Researcher: How does a nanobody hold a surface where lysine and arginine sit among acidic and greasy side chains, so that charge and shape both need matching? The target is a CBS domain-containing protein from Bacillota.

Target sequence: MPPVRKVLDLTLPLEACPAVRAEDTLQEAVAVLRAGTGRGQTALLVVDEAGQPVGILTLELVLHAFEPDFVETSTWKLPVFWSTFFDDKCREQVRRKVRDVMQPLETVAALEARDPLPKALHAMASSGLPLLPVVRDGRVIGVLRINELIEAIGKAIG

Starting nanobody: QVQLAETGGGLVQPGGARTLSCAASESISSIDIMGWYRQAPGKPRELVAEISAYDKIYYGDSLKGRFTISRDNAANTVNLQMNNLAPEDTALYYCNAVQDINYNDIDYWGQGTQVTVSS

Computed backbone of the complex, before any changes:
Amino acid sequence: MPPVRKVLDLTLPLEACPAVRAEDTLQEAVAVLRAGTGRGQTALLVVDEAGQPVGILTLELVLHAFEPDFVETSTWKLPVFWSTFFDDKCREQVRRKVRDVMQPLETVAALEARDPLPKALHAMASSGLPLLPVVRDGRVIGVLRINELIEAIGKAIG
Amino acid sequence: QVQLAETGGGLVQPGGARTLSCAASESISSIDIMGWYRQAPGKPRELVAEISAYDKIYYGDSLKGRFTISRDNAANTVNLQMNNLAPEDTALYYCNAVQDINYNDIDYWGQGTQVTVSS
């Protein structure tokens, strides 16, 4: 087997990517994320009404949306904190639109299908994102997930 | 230096089928990406399909599932099966190979094979 050399070699096609719509609520997005946790899913692709990719919704972004507005370290251990602040915060946030929480795709450095793996490693590490869009011919054709990149690295080092 | 030779072009009736074949001077397993492009008269060259050494495939949008690209390692060819051909598919079809040498892509092109769909 030749070594994996191109981003295209590891690209997950769009139809295989777990996705939510930009107009979905956070409640709907959390449901999709929960359904995928057994498969190592840590982020969703966000699409518009036409099915075109417009953003990325990570577990981190979702968690920050539910983070209490004001938290001192010691308040996290109080029963009142969990029964009052967390429940109230969740009720406020479930109706927010995904588009208001997501990372917009135009702010994400895309990989080209022909890019070599070292470039993908650098881009993934620099962004801190668990997936990056892959483009070809001016269009997003899929994603490179950190999972596939780590698997390829593991095979290379034995 | 990779040399590419296309075969399989010619005149086809509408609704017909053709298989184009691209033979490479090096093992196709050592070439990172191979593909087919086409250029119709008066139009820019466009990507038809490409396939990586790991059989990852991308098709251009205009094909509507009528074309299939594949690798034949035993024959050392990359093939394009074209079905349900229409006059708008008339073009010069080029084979392309991409070889990564020290993190620099080098593109190689065949001379092309003409496919003409009669009306």

Modeller: The binder meets the target's N-terminal stretch, including K6, L8 and D9, and a later group including R114, R136 and R139. However plausible they look, all structures and binding effects here are computed, not measured. Numbering runs sequentially along each chain, not by an antibody scheme. Each step edits the reference, the best design so far, and is compared with it.

Researcher: What does Y to M at position 54, in CDR2, do?

Modeller: It ties with the reference in silico and is not kept. The tyrosine lies against target M1, P2, V4 and D9 and hydrogen-bonds to the P2 backbone. Methionine retains only P2 and D9, while binder D100 gains a backbone hydrogen bond to target R5. The ring seems dispensable.

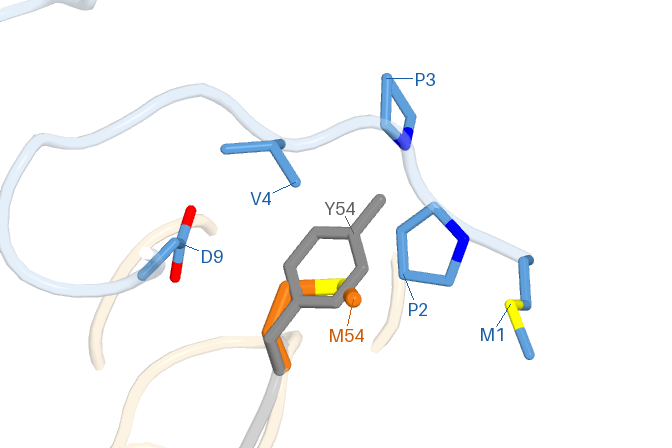
Y to M at binder position 54 near target P2 and D9, with the old side chain gray, the new one orange and target residues blue. In every panel, a dashed line is a polar contact in that particular model; the text counts only contacts that most of the models share.

Researcher: And Y to F at 54, with D to E at 100 and Y to S at 103 in CDR3?

Modeller: That underperforms in silico. Phenylalanine lacks the hydroxyl and loses the bond to target P2. Glutamate keeps the salt bridge to target K6 but not the close packing, and serine gives up tyrosine's contact with target P116 and P118. Any of these could contribute.

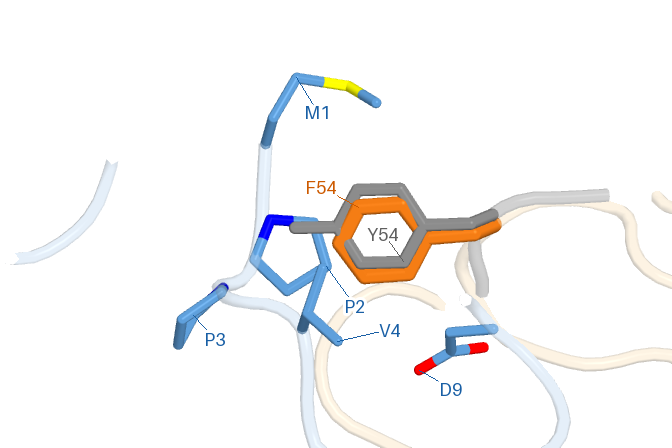
Y to F at binder position 54, with target P2, P3, V4 and D9.

Researcher: What about S to G at 52, in CDR2?

Modeller: It outperforms in silico and becomes the reference. Serine's hydrogen bond to target D9 goes, and glycine only grazes L8 and D9. However, binder I33 now reaches target L8, the A53 backbone bonds to target D9, and K56 bonds to the target T11 backbone. Removing the side chain probably lets the loop settle closer.

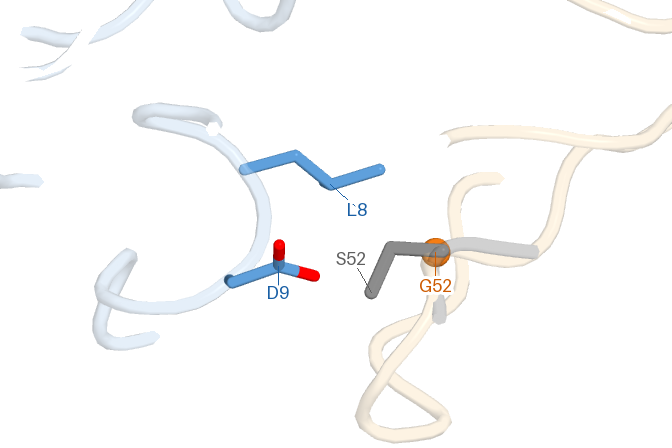
S to G at binder position 52, with target L8 and D9.

Researcher: Suppose D goes to G at both 32, in CDR1, and 107, in CDR3?

Modeller: The design underperforms in silico by a wide margin. Two salt bridges vanish, from 32 to target R5 and from 107 to target R114. Binder I33 also loses target L8, and a new bridge from binder E50 to R114 does not make up the deficit. Stripping acids from a basic surface is a likely cause, though their shares are unknown.

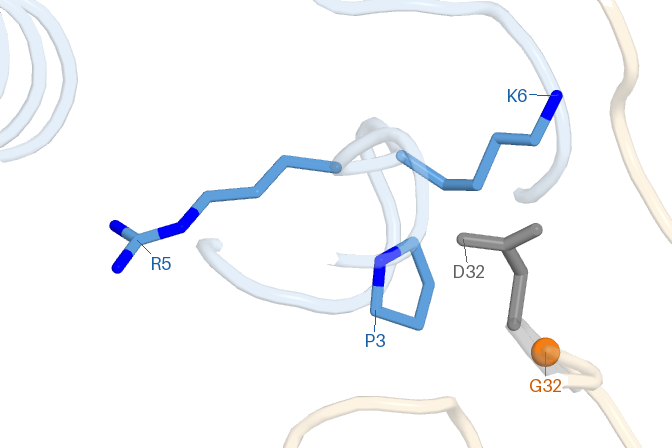
D to G at binder position 32, with target P3, R5 and K6.

Researcher: How does Y to R at 54 fare?

Modeller: It is level in silico, so tyrosine stays. Arginine preserves the bond to the target P2 backbone and the contacts with V4 and D9, adding M1 and a backbone bond to D9. Those additions bring no clear predicted gain.

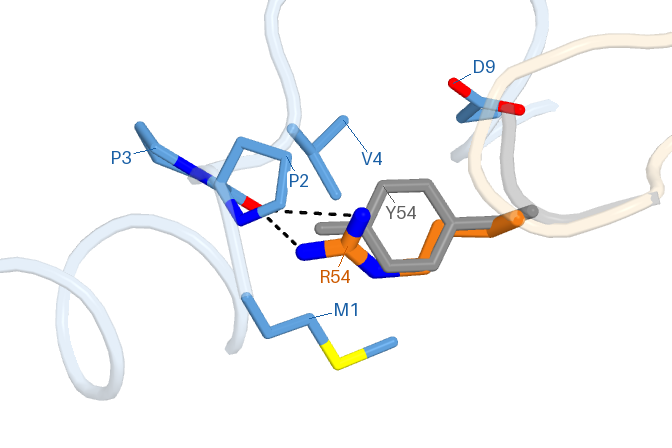
Y to R at binder position 54, with target M1, P2, V4 and D9.

Researcher: Take I to W at 33, in CDR1, with A to D at 53, in CDR2.

Modeller: The pair heavily underperforms in silico, and the binder cannot be placed reliably. In the reference, I33 fits among target K6, L8 and R114, and the A53 backbone bonds to target D9. Tryptophan may be too bulky, or aspartate may repel D9.

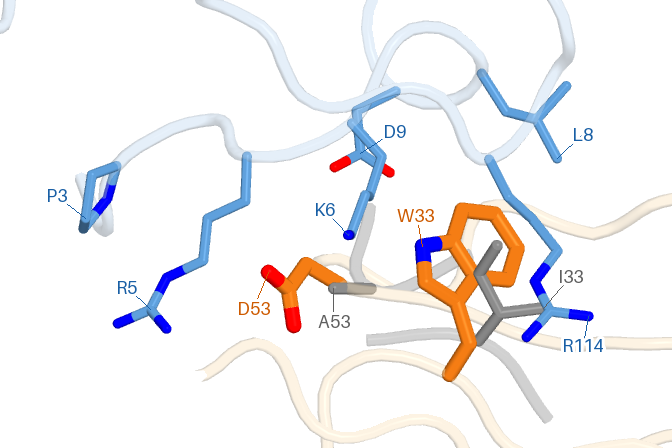
I to W at binder position 33 and A to D at 53, with target K6, L8, D9 and R114.

Researcher: What happens with G to F at 52?

Modeller: It underperforms badly in silico. Where glycine hardly meets the target, the ring contacts K6, L8, A113 and R114. But binder I33 loses K6 and L8, and binder D32 loses K6. The ring apparently displaces its neighbours from positions that suit them.

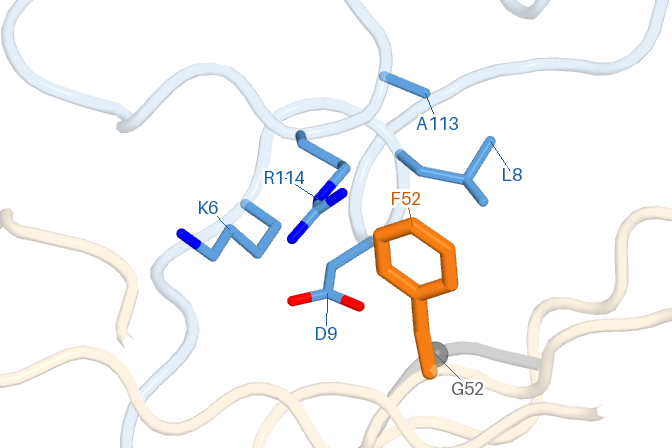
G to F at binder position 52, with target K6, L8, A113 and R114.

Researcher: And A to S at 53, with V to L at 98 in CDR3?

Modeller: In silico they match the reference, and neither is kept. Serine adds a side-chain hydrogen bond to target D9 alongside the backbone one, and leucine rests against target R114, which valine only brushes. Binder E50 gains target L8 while D32 loses target K6, so the changes may offset each other.

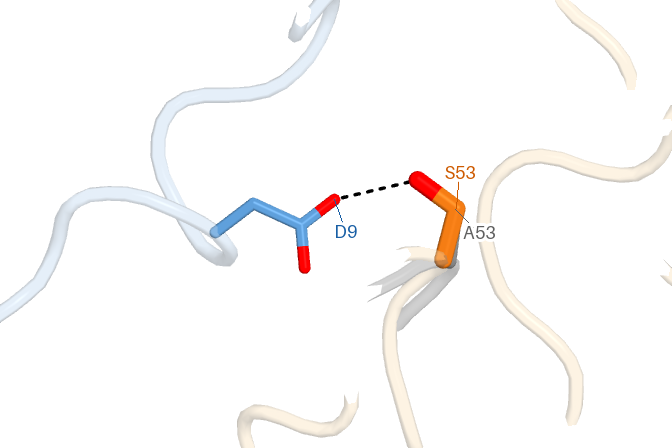
A to S at binder position 53, with target D9.

Researcher: What of I to F at 33?

Modeller: This greatly underperforms in silico. Phenylalanine touches the same target residues, K6, L8 and R114, and binder E50 gains a salt bridge to R114, but the A53 backbone loses its bond to target D9. The contacts explain little of so large a drop. Perhaps an aromatic ring fits poorly here, which would also agree with the tryptophan result.

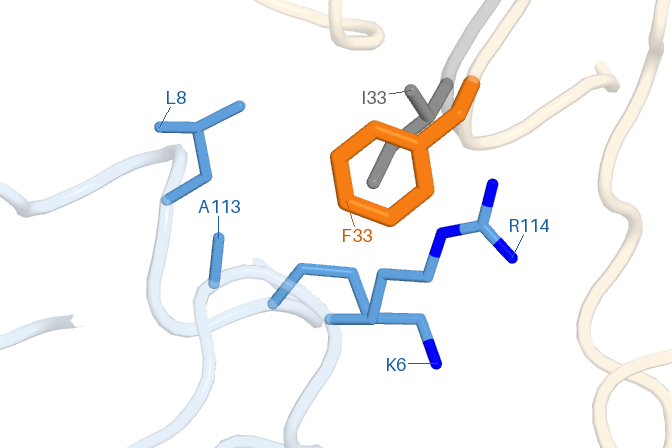
I to F at binder position 33, with target K6, L8 and R114.

Researcher: Consider D to N at 32, D to G at 100 and Y to L at 103.

Modeller: Together they underperform severely in silico, leaving no trustworthy binding geometry. The edits remove the charges that pair with target R5 and K6, plus the ring against target P116 and P118. Lost charge pairing is plausible, but no edit is isolated.

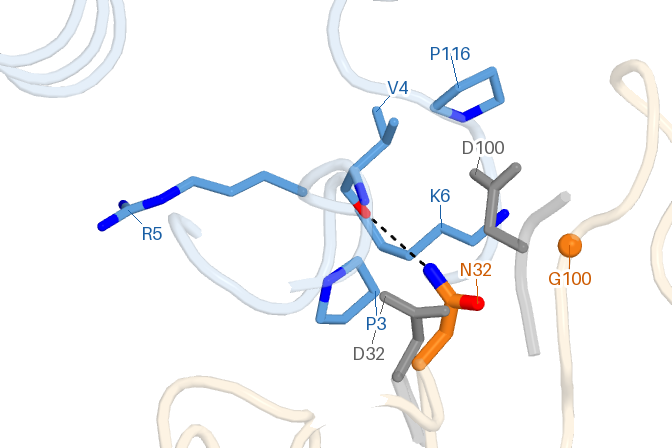
D to N at binder position 32 and D to G at 100, with target R5, K6 and P116.

Researcher: What about K to R at 56, in CDR2, with D to E at 100 and Y to A at 103?

Modeller: The combination underperforms in silico. Arginine reproduces lysine's contacts with target L8, D9 and the T11 backbone. Glutamate still pairs with target K6 but loses the packing there and the backbone bond to R5, while alanine leaves both target prolines. Suspicion falls on CDR3, as in the earlier step that changed 100 and 103 similarly.

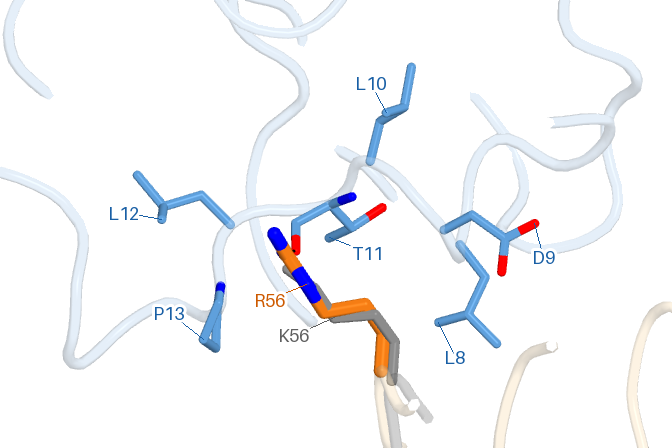
K to R at binder position 56, with target L8, D9 and T11.

Researcher: And G to Y at 52, with D to Y at 100?

Modeller: That design underperforms in silico by a lot. Y52 occupies target K6, L8 and R114, and binder I33 again loses K6 and L8. Y100 trades the K6 salt bridge for contact with target V4 and P116, and binder D32 loses its bridge to target R5. Crowding and lost charge pairs probably both matter.

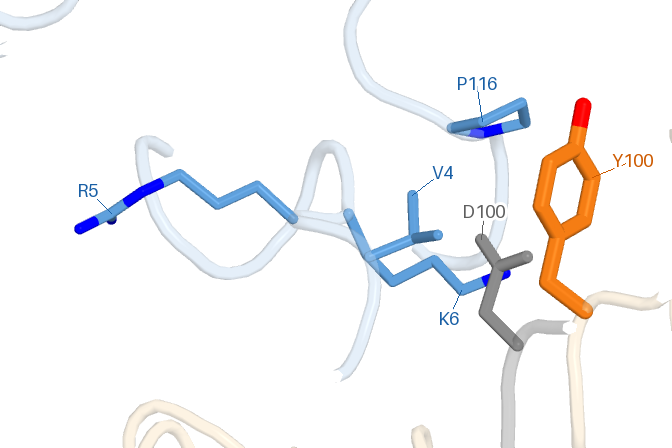
D to Y at binder position 100, with target V4, R5, K6 and P116.

Researcher: What if A to S at 53 joins Y to R at 54?

Modeller: The pair outperforms in silico, and both edits enter the reference. Serine bonds to target D9 through side chain and backbone. Arginine adds another backbone bond to D9, reaches M1 and holds the P2 backbone. Binder D32 also settles against target R5, and E50 against L8. Neither edit brought a gain in its earlier setting, so they may cooperate around D9.

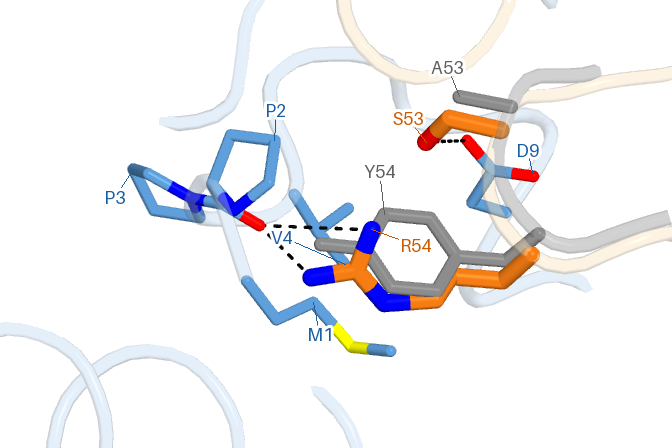
A to S at binder position 53 and Y to R at 54, with target M1, P2, V4 and D9.

Researcher: How about G to I at 52, R to S at 54 and Y to L at 103?

Modeller: They sharply underperform in silico, and the binder's placement is uncertain. Isoleucine adds bulk beside target L8 and D9, serine shortens the side chain that spans target M1 to D9, and leucine replaces the ring on the prolines. Crowding at 52 fits earlier steps but is not isolated here.

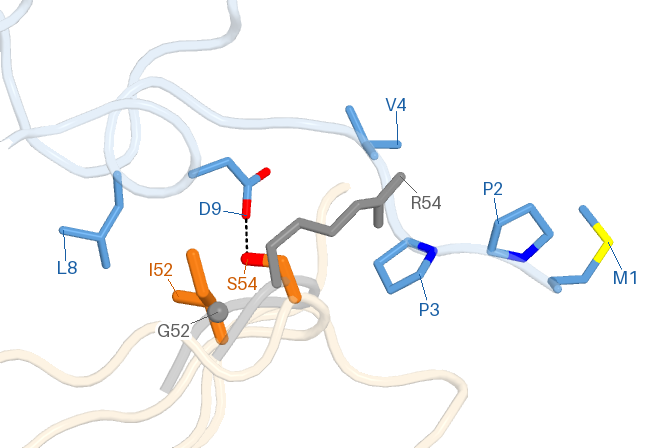
G to I at binder position 52 and R to S at 54, with target P2, V4, L8 and D9.

Researcher: Take S to F at 29 in CDR1, Y to V at 58 in CDR2, and V to L at 98.

Modeller: This set outperforms in silico, and all three carry forward. Phenylalanine lies against target P2, which serine scarcely reaches. Valine keeps target R136 and I141 but drops D137, and the binder Y59 backbone gains a bond to target R139. Leucine, like valine, contacts target R114. Binder D32 loses target K6, and E50 loses L8. Better nonpolar fit may help, but no single edit can take the credit.

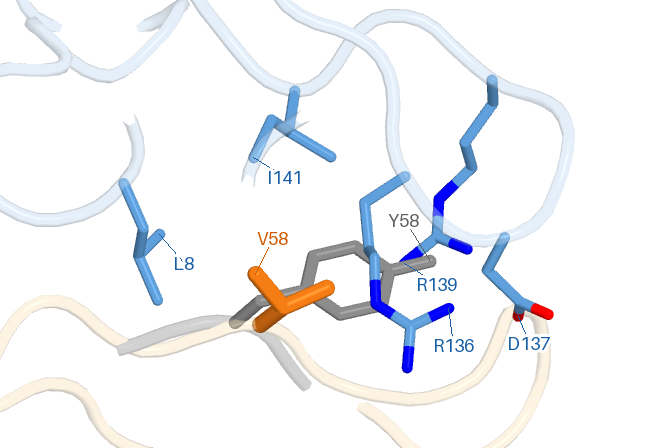
Y to V at binder position 58, with target R136, D137, R139 and I141.

Researcher: And D to Y at 55, in CDR2, with N to Y at 96, in CDR3?

Modeller: The result strongly underperforms in silico. Position 55 loses its faint contact with target D9. Y96 leans on and hydrogen-bonds to target R114, which asparagine hardly touches, while binder E50 loses its packing against target R136. These changes do not clearly explain so large a fall.

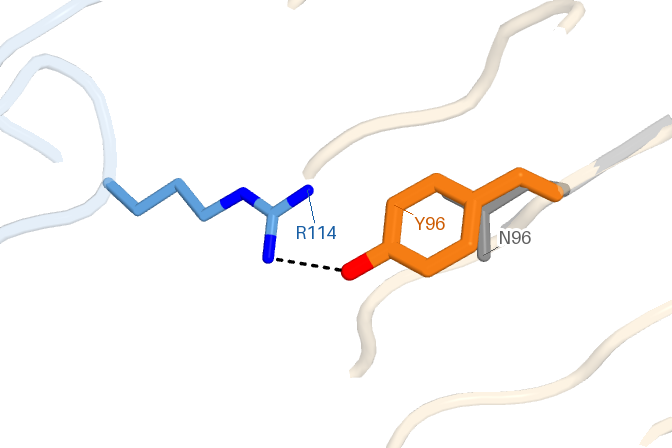
N to Y at binder position 96, with target R114.

Researcher: What about S to E at 53, Y to I at 59 in CDR2, and L to I at 98?

Modeller: They underperform drastically in silico, with no dependable model of the complex. In the reference, these positions meet target D9, R139 and R114, respectively. Glutamate could repel D9, as aspartate might, but neither acid appears alone.

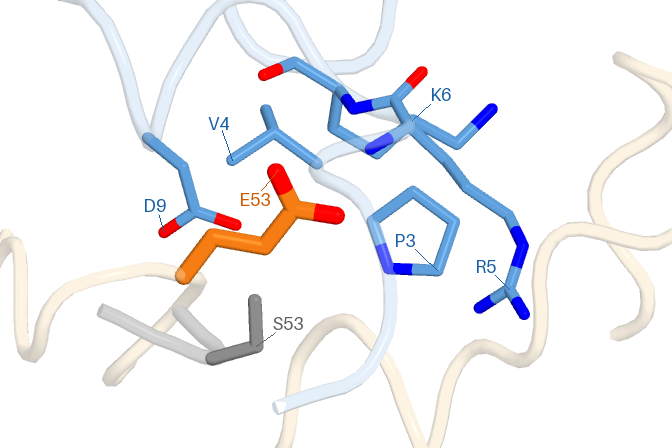
S to E at binder position 53, laid onto the earlier design's pose, with target R5, K6 and D9.

Researcher: Which design is best overall?

Modeller: It is the one with F29, G52, S53, R54, V58 and L98. It far outperforms the start in silico, and its interface is confidently predicted.

Final sequence: QVQLAETGGGLVQPGGARTLSCAASESIFSIDIMGWYRQAPGKPRELVAEIGSRDKIVYGDSLKGRFTISRDNAANTVNLQMNNLAPEDTALYYCNALQDINYNDIDYWGQGTQVTVSS

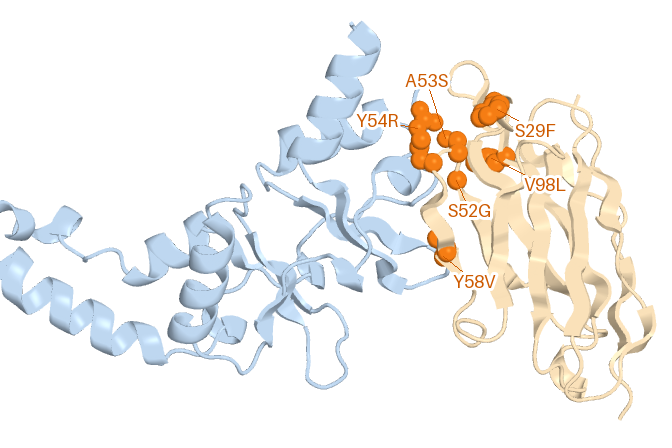
The whole final complex, with the target pale blue, the binder pale orange and side chains that differ from the start as orange spheres.

Researcher: So what does this target want from a binder?

Modeller: The predictions favor acids facing its basic residues: binder D32 to target R5, D100 and D105 to K6, D107 to R114, and E50 to R136. Around target L8 and D9, they favor isoleucine at binder 33, glycine at 52, and serine at 53 paired with arginine at 54, with K56 bonding to the target T11 backbone. Nonpolar contacts complete the modelled interface: binder F29 on target P2, V58 on R136 and I141, L98 on R114, and Y103 on P116 and P118.

The clearest things to avoid are bulk at 52 and an aromatic ring at 33. On evidence from combined edits only, the predictions also disfavor removing the acids at 32, 100 and 107, placing an acid at 53, or giving up the tyrosine at 103.